The target is DNA primase from Sphaerotilus, possibly a single domain of it.

Target sequence: MSDPFELVESHLSHRGKVRLHGRDHLRAACPACGGKSTNTLSVRRGDNGTVLLKCFKSGCEVETIAHALGLDLSDLFPERDDARPVSKPRRIGLMLPMQAIELIASEAWLTAVAAENLANGYTLTDVDLARLRDASARIQGVYKELHQ

Starting binder: SRKKFKRMLKIHKKRLKKMPKSDLILMYRLFKNLLESGKYSDKEIAKRIAYFYREMMKEIKKLLQ

Folding the sequences together gives this model.
């Protein structure tokens, strides 16, 4: 039921002015850096319901912006079905460069720790391998969106 | 350096906080394997690596409660 974009919009509206640009984009003052201009934060609805945040003033981290709104980073993503190994990359649309870098860094870290296990003689289960394929697909999805 | 190591720990703890429970369970097992392998306990430098893995496991355990 919860739409992350509408959730973020609601929290921003309680703090101050929000300028809507259609259904999928808004501008507001960035809650993390204390900017007063409604032009300092861009909020976009991504293809899969993910919320894309960009601070134009200080380049604030997405997690910092979410926390300033009283939200957790997980609130910016639609609910995930962790029981299903879906390997298709999420479409990002206008993902902010910092969000893309954070996603890539996190997936690469998980992959590196798994590779270190293999280097030390441990094996991965079929579920583990499916997760790694998903990590690769997610990274490729980010590259494809940024490259166009 | 000790300063760079502390910043690295902070960054990685932050990443764990963003992970879903299924990823946390996987990472916990992977770190446990690395600590139990014995390859990271022989030298002073390896002690930082083992400490890093222990700190990751502590944070994951806390997040899974």
């Amino acid at each position: 039921m919860s739409d992350p974009f509408e959730l973020v919009e609601s929290h921003l509206s309680h703090r101050g002015k929000v300028r809507l640009h259609g259904r999928d984009h808004l501008r507001a003052a960035c809650p993390a850096c204390g900017g007063k201009s409604t032009n300092t934060l861009s909020v976009r609805r991504g293809d899969n319901g993910t919320v894309l945040l960009k601070c134009f003033k200080s380049g604030c981290e997405v997690e910092t912006i979410a926390h300033a709104l009283g939200l957790d980073l997980s609130d910016l993503f639609p609910e995930r079905d962790d029981a299903r190994p879906v390997s298709k990359p999420r479409r990002i649309g206008l993902m902010l460069p910092m969000q893309a870098i954070e996603l890539i860094a996190s997936e690469a870290w998980l992959t590196a720790v798994a590779a270190e296990n293999l280097a030390n003689g441990y094996t991965l289960t079929d579920v583990d391998l499916a997760r790694l394929r998903d990590a690769s697909a997610r990274i490729q999805g980010v590259y494809k969106e940024l490259h166009q | 350096s000790r300063k760079k190591f502390k910043r690295m720990l902070k960054i990685h703890k932050k990443r764990l906080k963003k992970m879903p429970k299924s990823d946390l369970i996987l990472m916990y097992r992977l770190f446990k394997n690395l600590l139990e392998s014995g390859k990271y306990s022989d030298k002073e430098i390896a002690k930082r690596i083992a400490y890093f893995y222990r700190e990751m496991m502590k944070e994951i355990k806390k997040l899974l409660q």

Nothing here was tested in an assay, and all structures and effects on binding are computational predictions.

The first design changes the starting binder by Lys14→His/Lys18→Tyr/Asn33→Ile/Lys39→Thr. In helix 1, Lys14 has no steady contact and Lys18 grazes target Glu102. Asn33 in helix 2 hydrogen-bonds to target Asn117 and Tyr122, and the loop residue Lys39 to target Asn120. The design is predicted to bind much worse. Ile33 still rests on Asn117 and Tyr122, but the other new residues make no contact, and the lost hydrogen bonds are a likely cause.

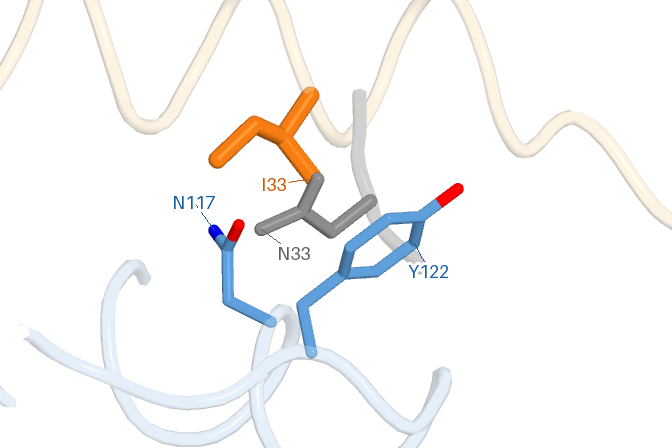
Asn33→Ile beside target Asn117 and Tyr122, with the old side chain gray, the new one orange and target residues blue. Only one of the repeated predictions is pictured each time, with dashes for its possible hydrogen bonds; the text follows the consensus of the predictions, so the two can differ.

Pro20→Phe/Arg29→Ser/Phe31→Tyr/Ser37→Phe alters a loop proline that brushes target Arg80, along with three helix 2 positions. Arg29 forms a salt bridge with target Asp128, Phe31 lies against target Trp109 and Val113, and Ser37 meets target Asn120 and Tyr122. The set is predicted to impair binding severely. No reliable complex emerges, so the cause is uncertain, though losing the charge pair and adding a hydroxyl at a nonpolar contact could both contribute.

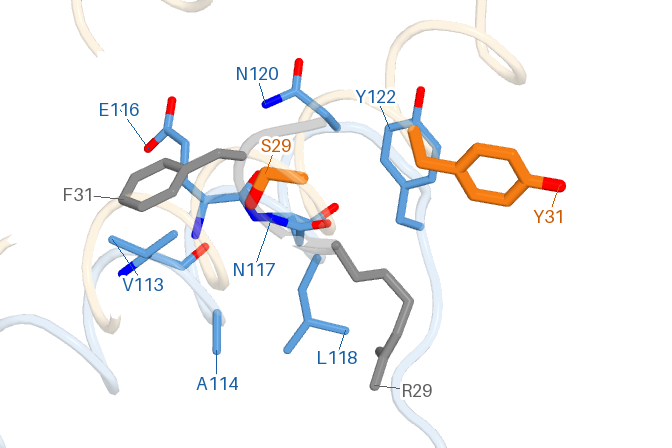
Phe31→Tyr and Arg29→Ser, with target residues including Val113, Asn117 and Tyr122.

In His12→Met/Leu26→Phe/Phe31→Leu/Gly38→Lys, His12 in helix 1 and Phe31 both contact target Trp109. Leu26 in helix 2 sits among target Leu110, Asp128 and Arg131, while Gly38 is a loop residue without contacts. The changes are predicted to be strongly deleterious, and the binder cannot be placed with confidence. A bulkier residue at 26 and a smaller one at 31 may spoil the fit.

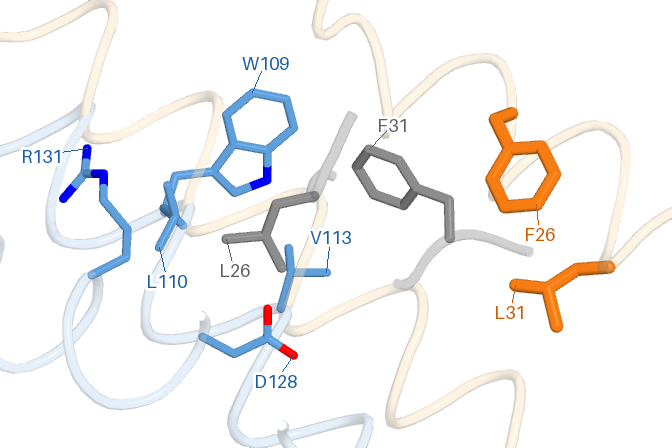
Leu26→Phe and Phe31→Leu near target Trp109, Leu110, Val113, Asp128 and Arg131.

Leu26→Gly alone removes the side chain lying against target Leu110, Asp128 and Arg131. Binding is predicted to be far worse, with no dependable pose. Glycine probably leaves a gap at the interface, and its flexibility may also weaken helix 2.

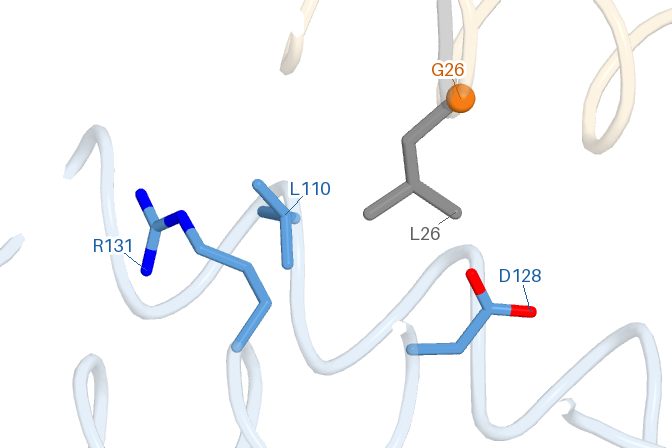
Leu26→Gly opposite target Leu110, Asp128 and Arg131.

The next design is Lys18→Arg/Met27→Asn/Glu36→Lys/Phe52→Asn. Lys18 and Glu36 only graze target Glu102 and Tyr122, respectively. Met27 in helix 2 covers target Trp109, Leu110 and Val113, and Phe52 in helix 3 also meets Trp109. Together the changes are predicted to impair binding. Arg18 gains a salt bridge with Glu102 and contacts target Leu73 and Ser74, but both asparagines and the binder's Leu16 lose Trp109. The new charge pair apparently cannot make up for the lost hydrophobic cover.

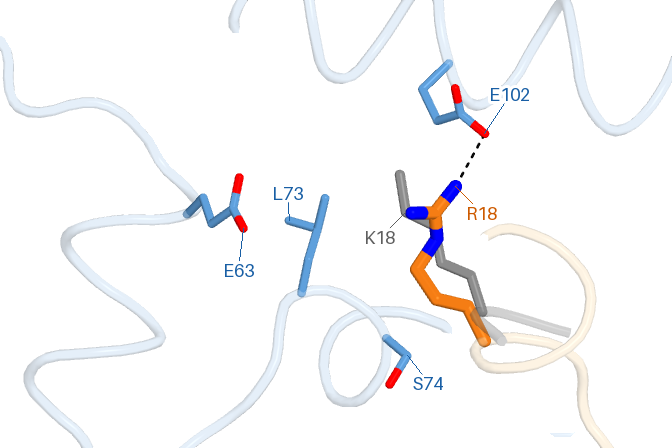
Lys18→Arg with target Glu63, Leu73, Ser74 and Glu102.

Arg54→Tyr replaces a helix 3 residue that has no steady contact with the target. The change is predicted to improve binding, and this design becomes the current lead. Tyr54 makes no contact either, and the binder's Ser37 slips off target Asn120, so the contacts do not explain the gain.

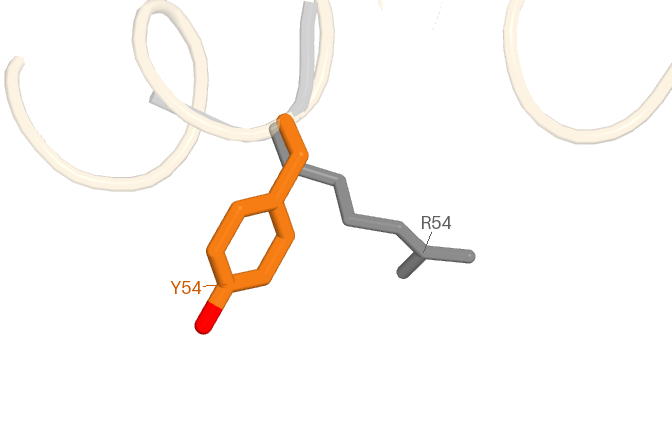
Arg54→Tyr, with no target residue close enough to show.

On this background comes Arg15→Val/Arg29→Met/Phe31→Tyr/Leu64→Ser. Arg15 in helix 1 lies on target Ser106 and Trp109, Arg29 pairs with target Asp128, Phe31 meets target Trp109 and Val113, and Leu64 in helix 3 is free of the target. The design is predicted to bind much worse and has no trustworthy pose. It shares Tyr31 and the loss of Arg29 with an earlier design, which casts suspicion on both without isolating either.

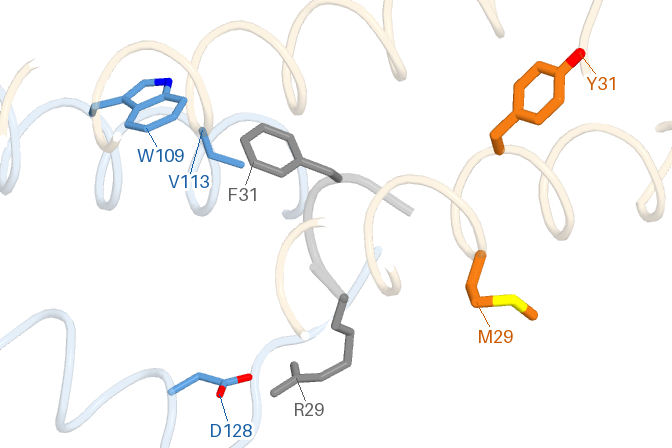
Arg29→Met and Phe31→Tyr near target Trp109, Val113 and Asp128.

Tyr53→Leu changes a helix 3 residue in only marginal contact with target Glu116. It is predicted to be highly deleterious. Leu53 no longer reaches the target, but so small a loss hardly explains the effect. The aromatic ring may also support the binder's own fold.

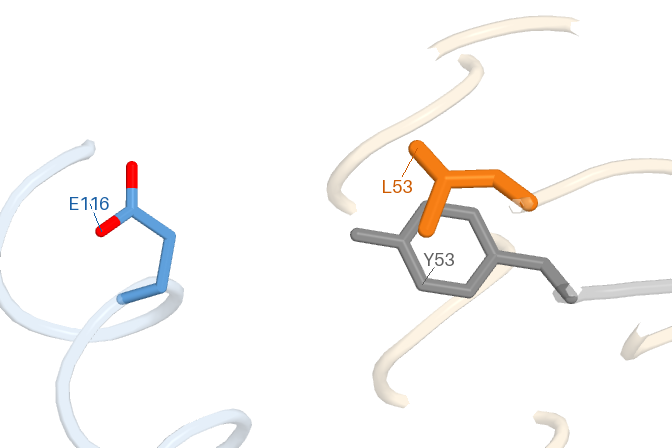
Tyr53→Leu beside target Glu116.

Lys18→Tyr/Leu26→Val/Arg29→Tyr/Tyr53→Phe combines changes at Lys18 and Tyr53, which brush target Glu102 and Glu116, with changes at Leu26 and Arg29, which both meet target Asp128. The combination is predicted to impair binding greatly, and the placement of the binder becomes uncertain. Valine may be too short to replace leucine, and tyrosine cannot form the salt bridge of Arg29.

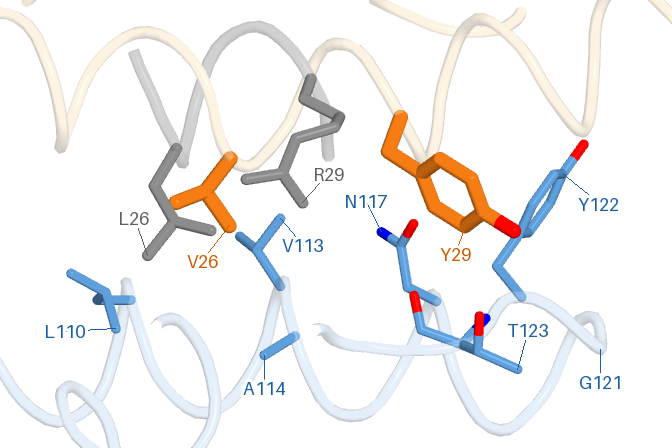
Leu26→Val and Arg29→Tyr, with target residues including Leu110, Val113, Asn117 and Tyr122.

Tyr40→Thr alters a loop residue that hydrogen-bonds to target Glu116 in the starting binder but has no steady contact in the current lead. The change is predicted to be neutral and is not kept. Thr40 makes no contact, while the binder's Lys39 releases target Asn120 and Phe52 leaves target Trp109, suggesting that those contacts are dispensable here.

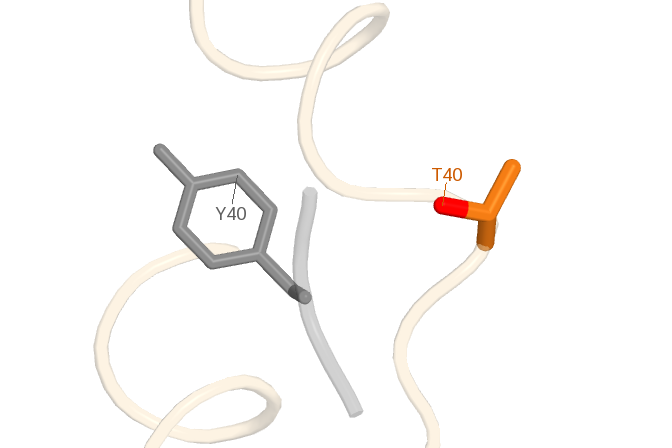
Tyr40→Thr, with no target residue within drawing range.

Another design carries Arg15→Leu/Asn33→Ile/Leu34→Gln/Lys39→Ser. Arg15 contacts target Ser106 and Trp109, Leu34 in helix 2 rests on target Glu116 and Asn117, and Asn33 and Lys39 hydrogen-bond to the target's Asn117–Tyr122 stretch. It is predicted to bind far worse. Leu15 lies on target Ala105 and Trp109 and Gln34 gains a hydrogen bond to Asn120, but Ile33 and Ser39 form none. Since the contact of Lys39 seems dispensable, Ile33 is the likelier liability.

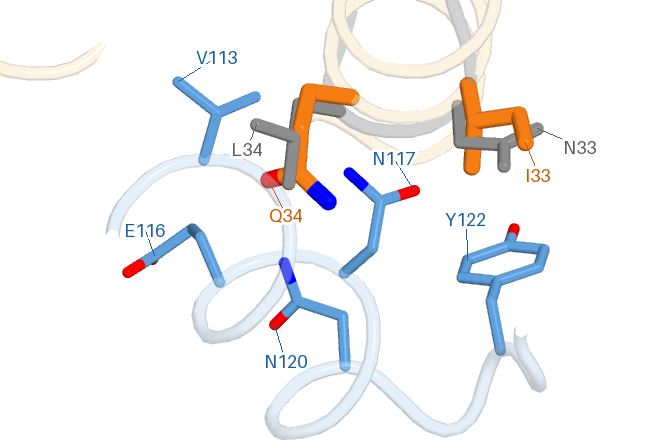
Leu34→Gln and Asn33→Ile with target Val113, Glu116, Asn117, Asn120 and Tyr122.

Arg15→Phe/Leu26→Lys/Asn33→Gln/Phe52→Tyr affects Arg15 and Phe52 on target Trp109, Leu26 beside target Leu110 and Arg131, and Asn33 at target Asn117 and Tyr122. A large impairment of binding is predicted, with no well-defined complex. Lys26 would put a positive charge next to Arg131, and glutamine may be too long for the hydrogen bonds that Asn33 makes.

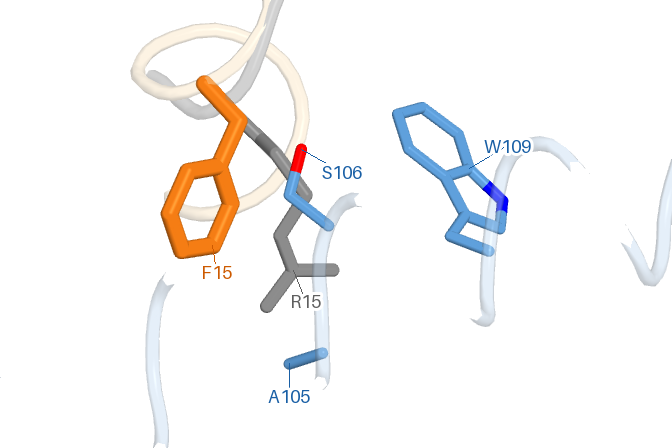
Arg15→Phe near target Ala105, Ser106 and Trp109.

In Arg15→Lys/Arg29→Glu/Leu34→Met/Phe52→Lys, the outgoing residues contact target Trp109 (Arg15 and Phe52), Asp128 (Arg29), and Glu116 and Asn117 (Leu34). These changes are predicted to be very deleterious. Lys15 keeps only Trp109 and Met34 only Glu116, while Glu29 and Lys52 lose touch with the target. The charge reversal at 29 plausibly turns attraction to Asp128 into repulsion.

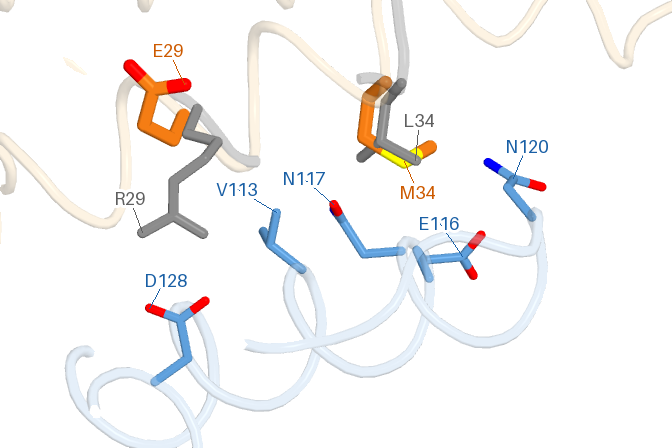
Leu34→Met and Arg29→Glu with target Val113, Glu116, Asn117, Asn120 and Asp128.

Leu34→Asn/Ser37→Arg/Arg48→Gln/Ala50→Lys replaces Leu34, which rests on target Glu116 and Asn117, and Ser37, which touches target Tyr122. Arg48 and Ala50 in helix 3 have no contacts. The design is predicted to bind better and becomes the current lead.

Asn34 hydrogen-bonds to the target backbone at Val113 and Asn117 and to the side chains of Asn117 and Asn120. Arg37 lies along Asn120 and Tyr122, bonding to the backbone of the former and the side chain of the latter. The binder's Glu36 and Tyr40 gain hydrogen bonds to target Tyr122 and Glu116, respectively, while Lys39 lets go of Asn120. Gln48 and Lys50 make no contact. The polar end of this target helix and the loop after it appear to suit hydrogen-bonding partners, although no single change can be credited.

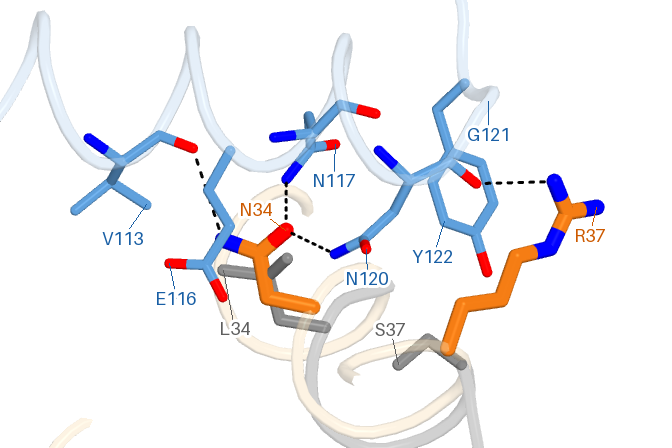
Leu34→Asn and Ser37→Arg with target Val113, Glu116, Asn117, Asn120 and Tyr122.

Ser1→Asn changes the binder's N-terminal residue, which does not contact the target. Predicted binding is essentially unchanged, and the current lead stands. Asn1 also stays clear, and the binder's Arg15 loses a contact with target Ala105 at no evident cost.

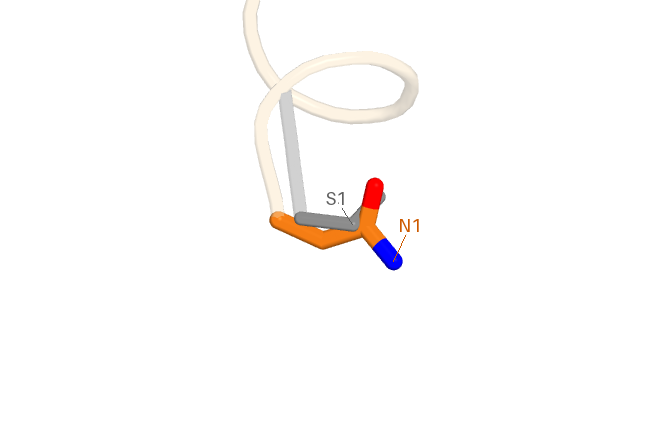
Ser1→Asn, with no target residue nearby.

Tyr51→Phe removes a hydroxyl from a helix 3 residue with no steady target contact. It is predicted to be neutral and is not carried forward. Phe51 likewise makes no contact, and the retained ring presumably preserves any role within the binder.

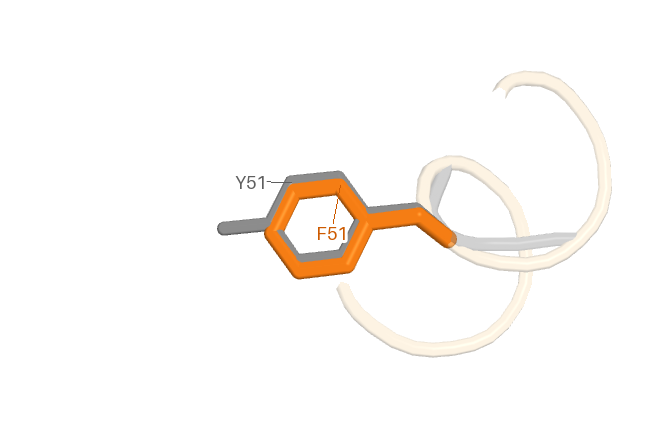
Tyr51→Phe, with no target residue near enough to draw.

The design Leu16→Phe/Leu26→Ile/Glu36→Phe/Arg37→Tyr replaces Leu16 on target Trp109, Leu26 on target Leu110, Asp128 and Arg131, and Glu36 and Arg37, which both hydrogen-bond to target Tyr122. It is predicted to impair binding sharply. Phe16 keeps Trp109, but Ile26 leaves Leu110 and Asp128, touching target Val127 and Arg131. Phe36 makes no contact, Tyr37 merely leans on Tyr122, and the binder's Asn33 loses its backbone bond there. Both the altered fit at 26 and the depleted polar network probably contribute.

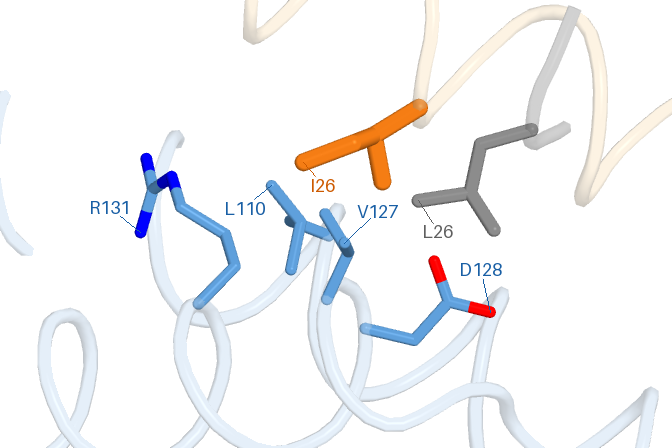
Leu26→Ile among target Leu110, Val127, Asp128 and Arg131.

Asp23→Ala removes a carboxylate near the start of helix 2 that forms a salt bridge with target Arg131. The change is predicted to be strongly deleterious. Ala23 only skims target Leu110 and Arg131, and the binder's Arg37 loses its bond to the Asn120 backbone. New contacts, including binder Ser22 with Arg131 and Lys18 with target Glu102, do not compensate, which suggests that this salt bridge is an anchor.

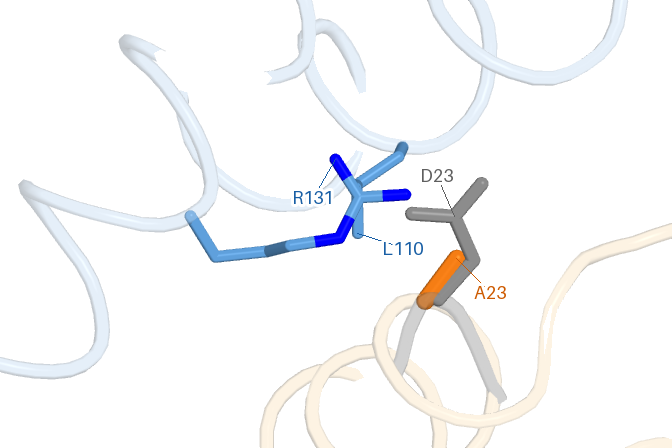
Asp23→Ala beside target Leu110 and Arg131.

Arg15→Leu replaces a residue that, in the current lead, pairs with target Glu102 and lies across Ala105, Ser106 and Trp109. The design is predicted to bind about equally well and is not adopted. Leu15 keeps Trp109, while the binder's Lys18 takes over the salt bridge, which may explain the tolerance. This change is therefore unlikely to account alone for the earlier predicted loss in the design that also carried Ile33.

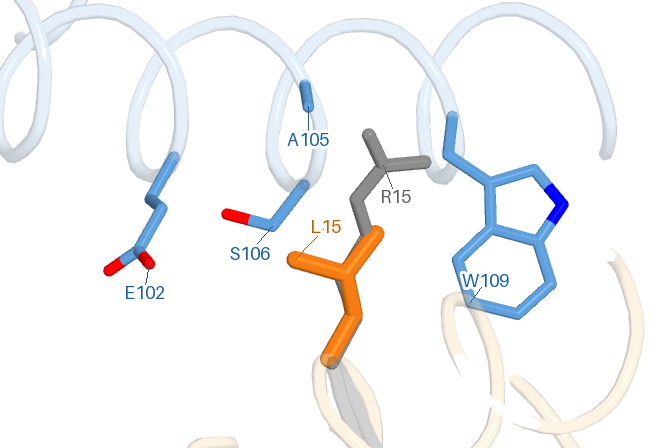
Arg15→Leu with target Glu102, Ala105, Ser106 and Trp109.

The best design overall carries Leu34→Asn/Ser37→Arg/Arg48→Gln/Ala50→Lys/Arg54→Tyr. It is predicted to bind far better than the starting binder, and its interface is modelled with confidence.

Final binder: SRKKFKRMLKIHKKRLKKMPKSDLILMYRLFKNNLERGKYSDKEIAKQIKYFYYEMMKEIKKLLQ

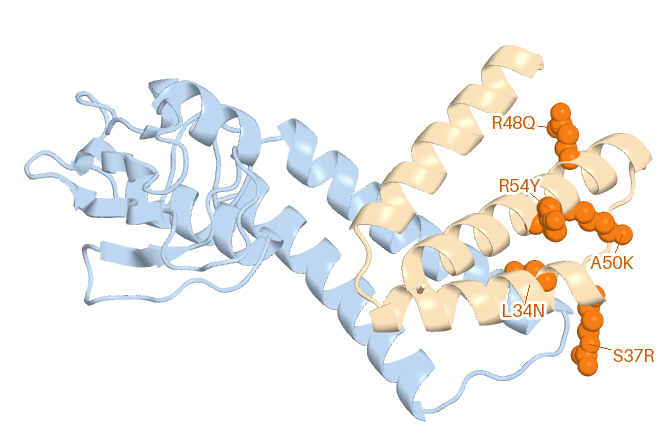
The final complex, with the target pale blue, the binder pale orange and side chains that differ from the start as orange spheres.

The predictions favor a binder that covers target Trp109, Leu110 and Val113 with largely hydrophobic side chains. Met27, Leu30 and Phe31 in helix 2 do this, while His12, Arg15, Leu16, Met19, Phe52 and Met56 surround Trp109. Leucine is preferred at 26, although only glycine was tested there alone. Beside this patch, the predictions favor complementary charges: Asp23 against target Arg131 and, on evidence from combined changes only, Arg29 against target Asp128. Target Glu102 can pair with a basic residue at either 15 or 18.

Toward target Asn117, Asn120 and Tyr122, the favored side chains form hydrogen bonds, as Asn33, Asn34, Glu36 and Arg37 do. Tyr53, which bonds to target Glu116 in the final design, is worth keeping, as is Tyr54, whose benefit remains unexplained. The predictions argue against removing the salt bridges to Arg131 and Asp128, adding polar groups to the hydrophobic patch, reshaping position 26, and putting nonpolar residues into the hydrogen-bond network.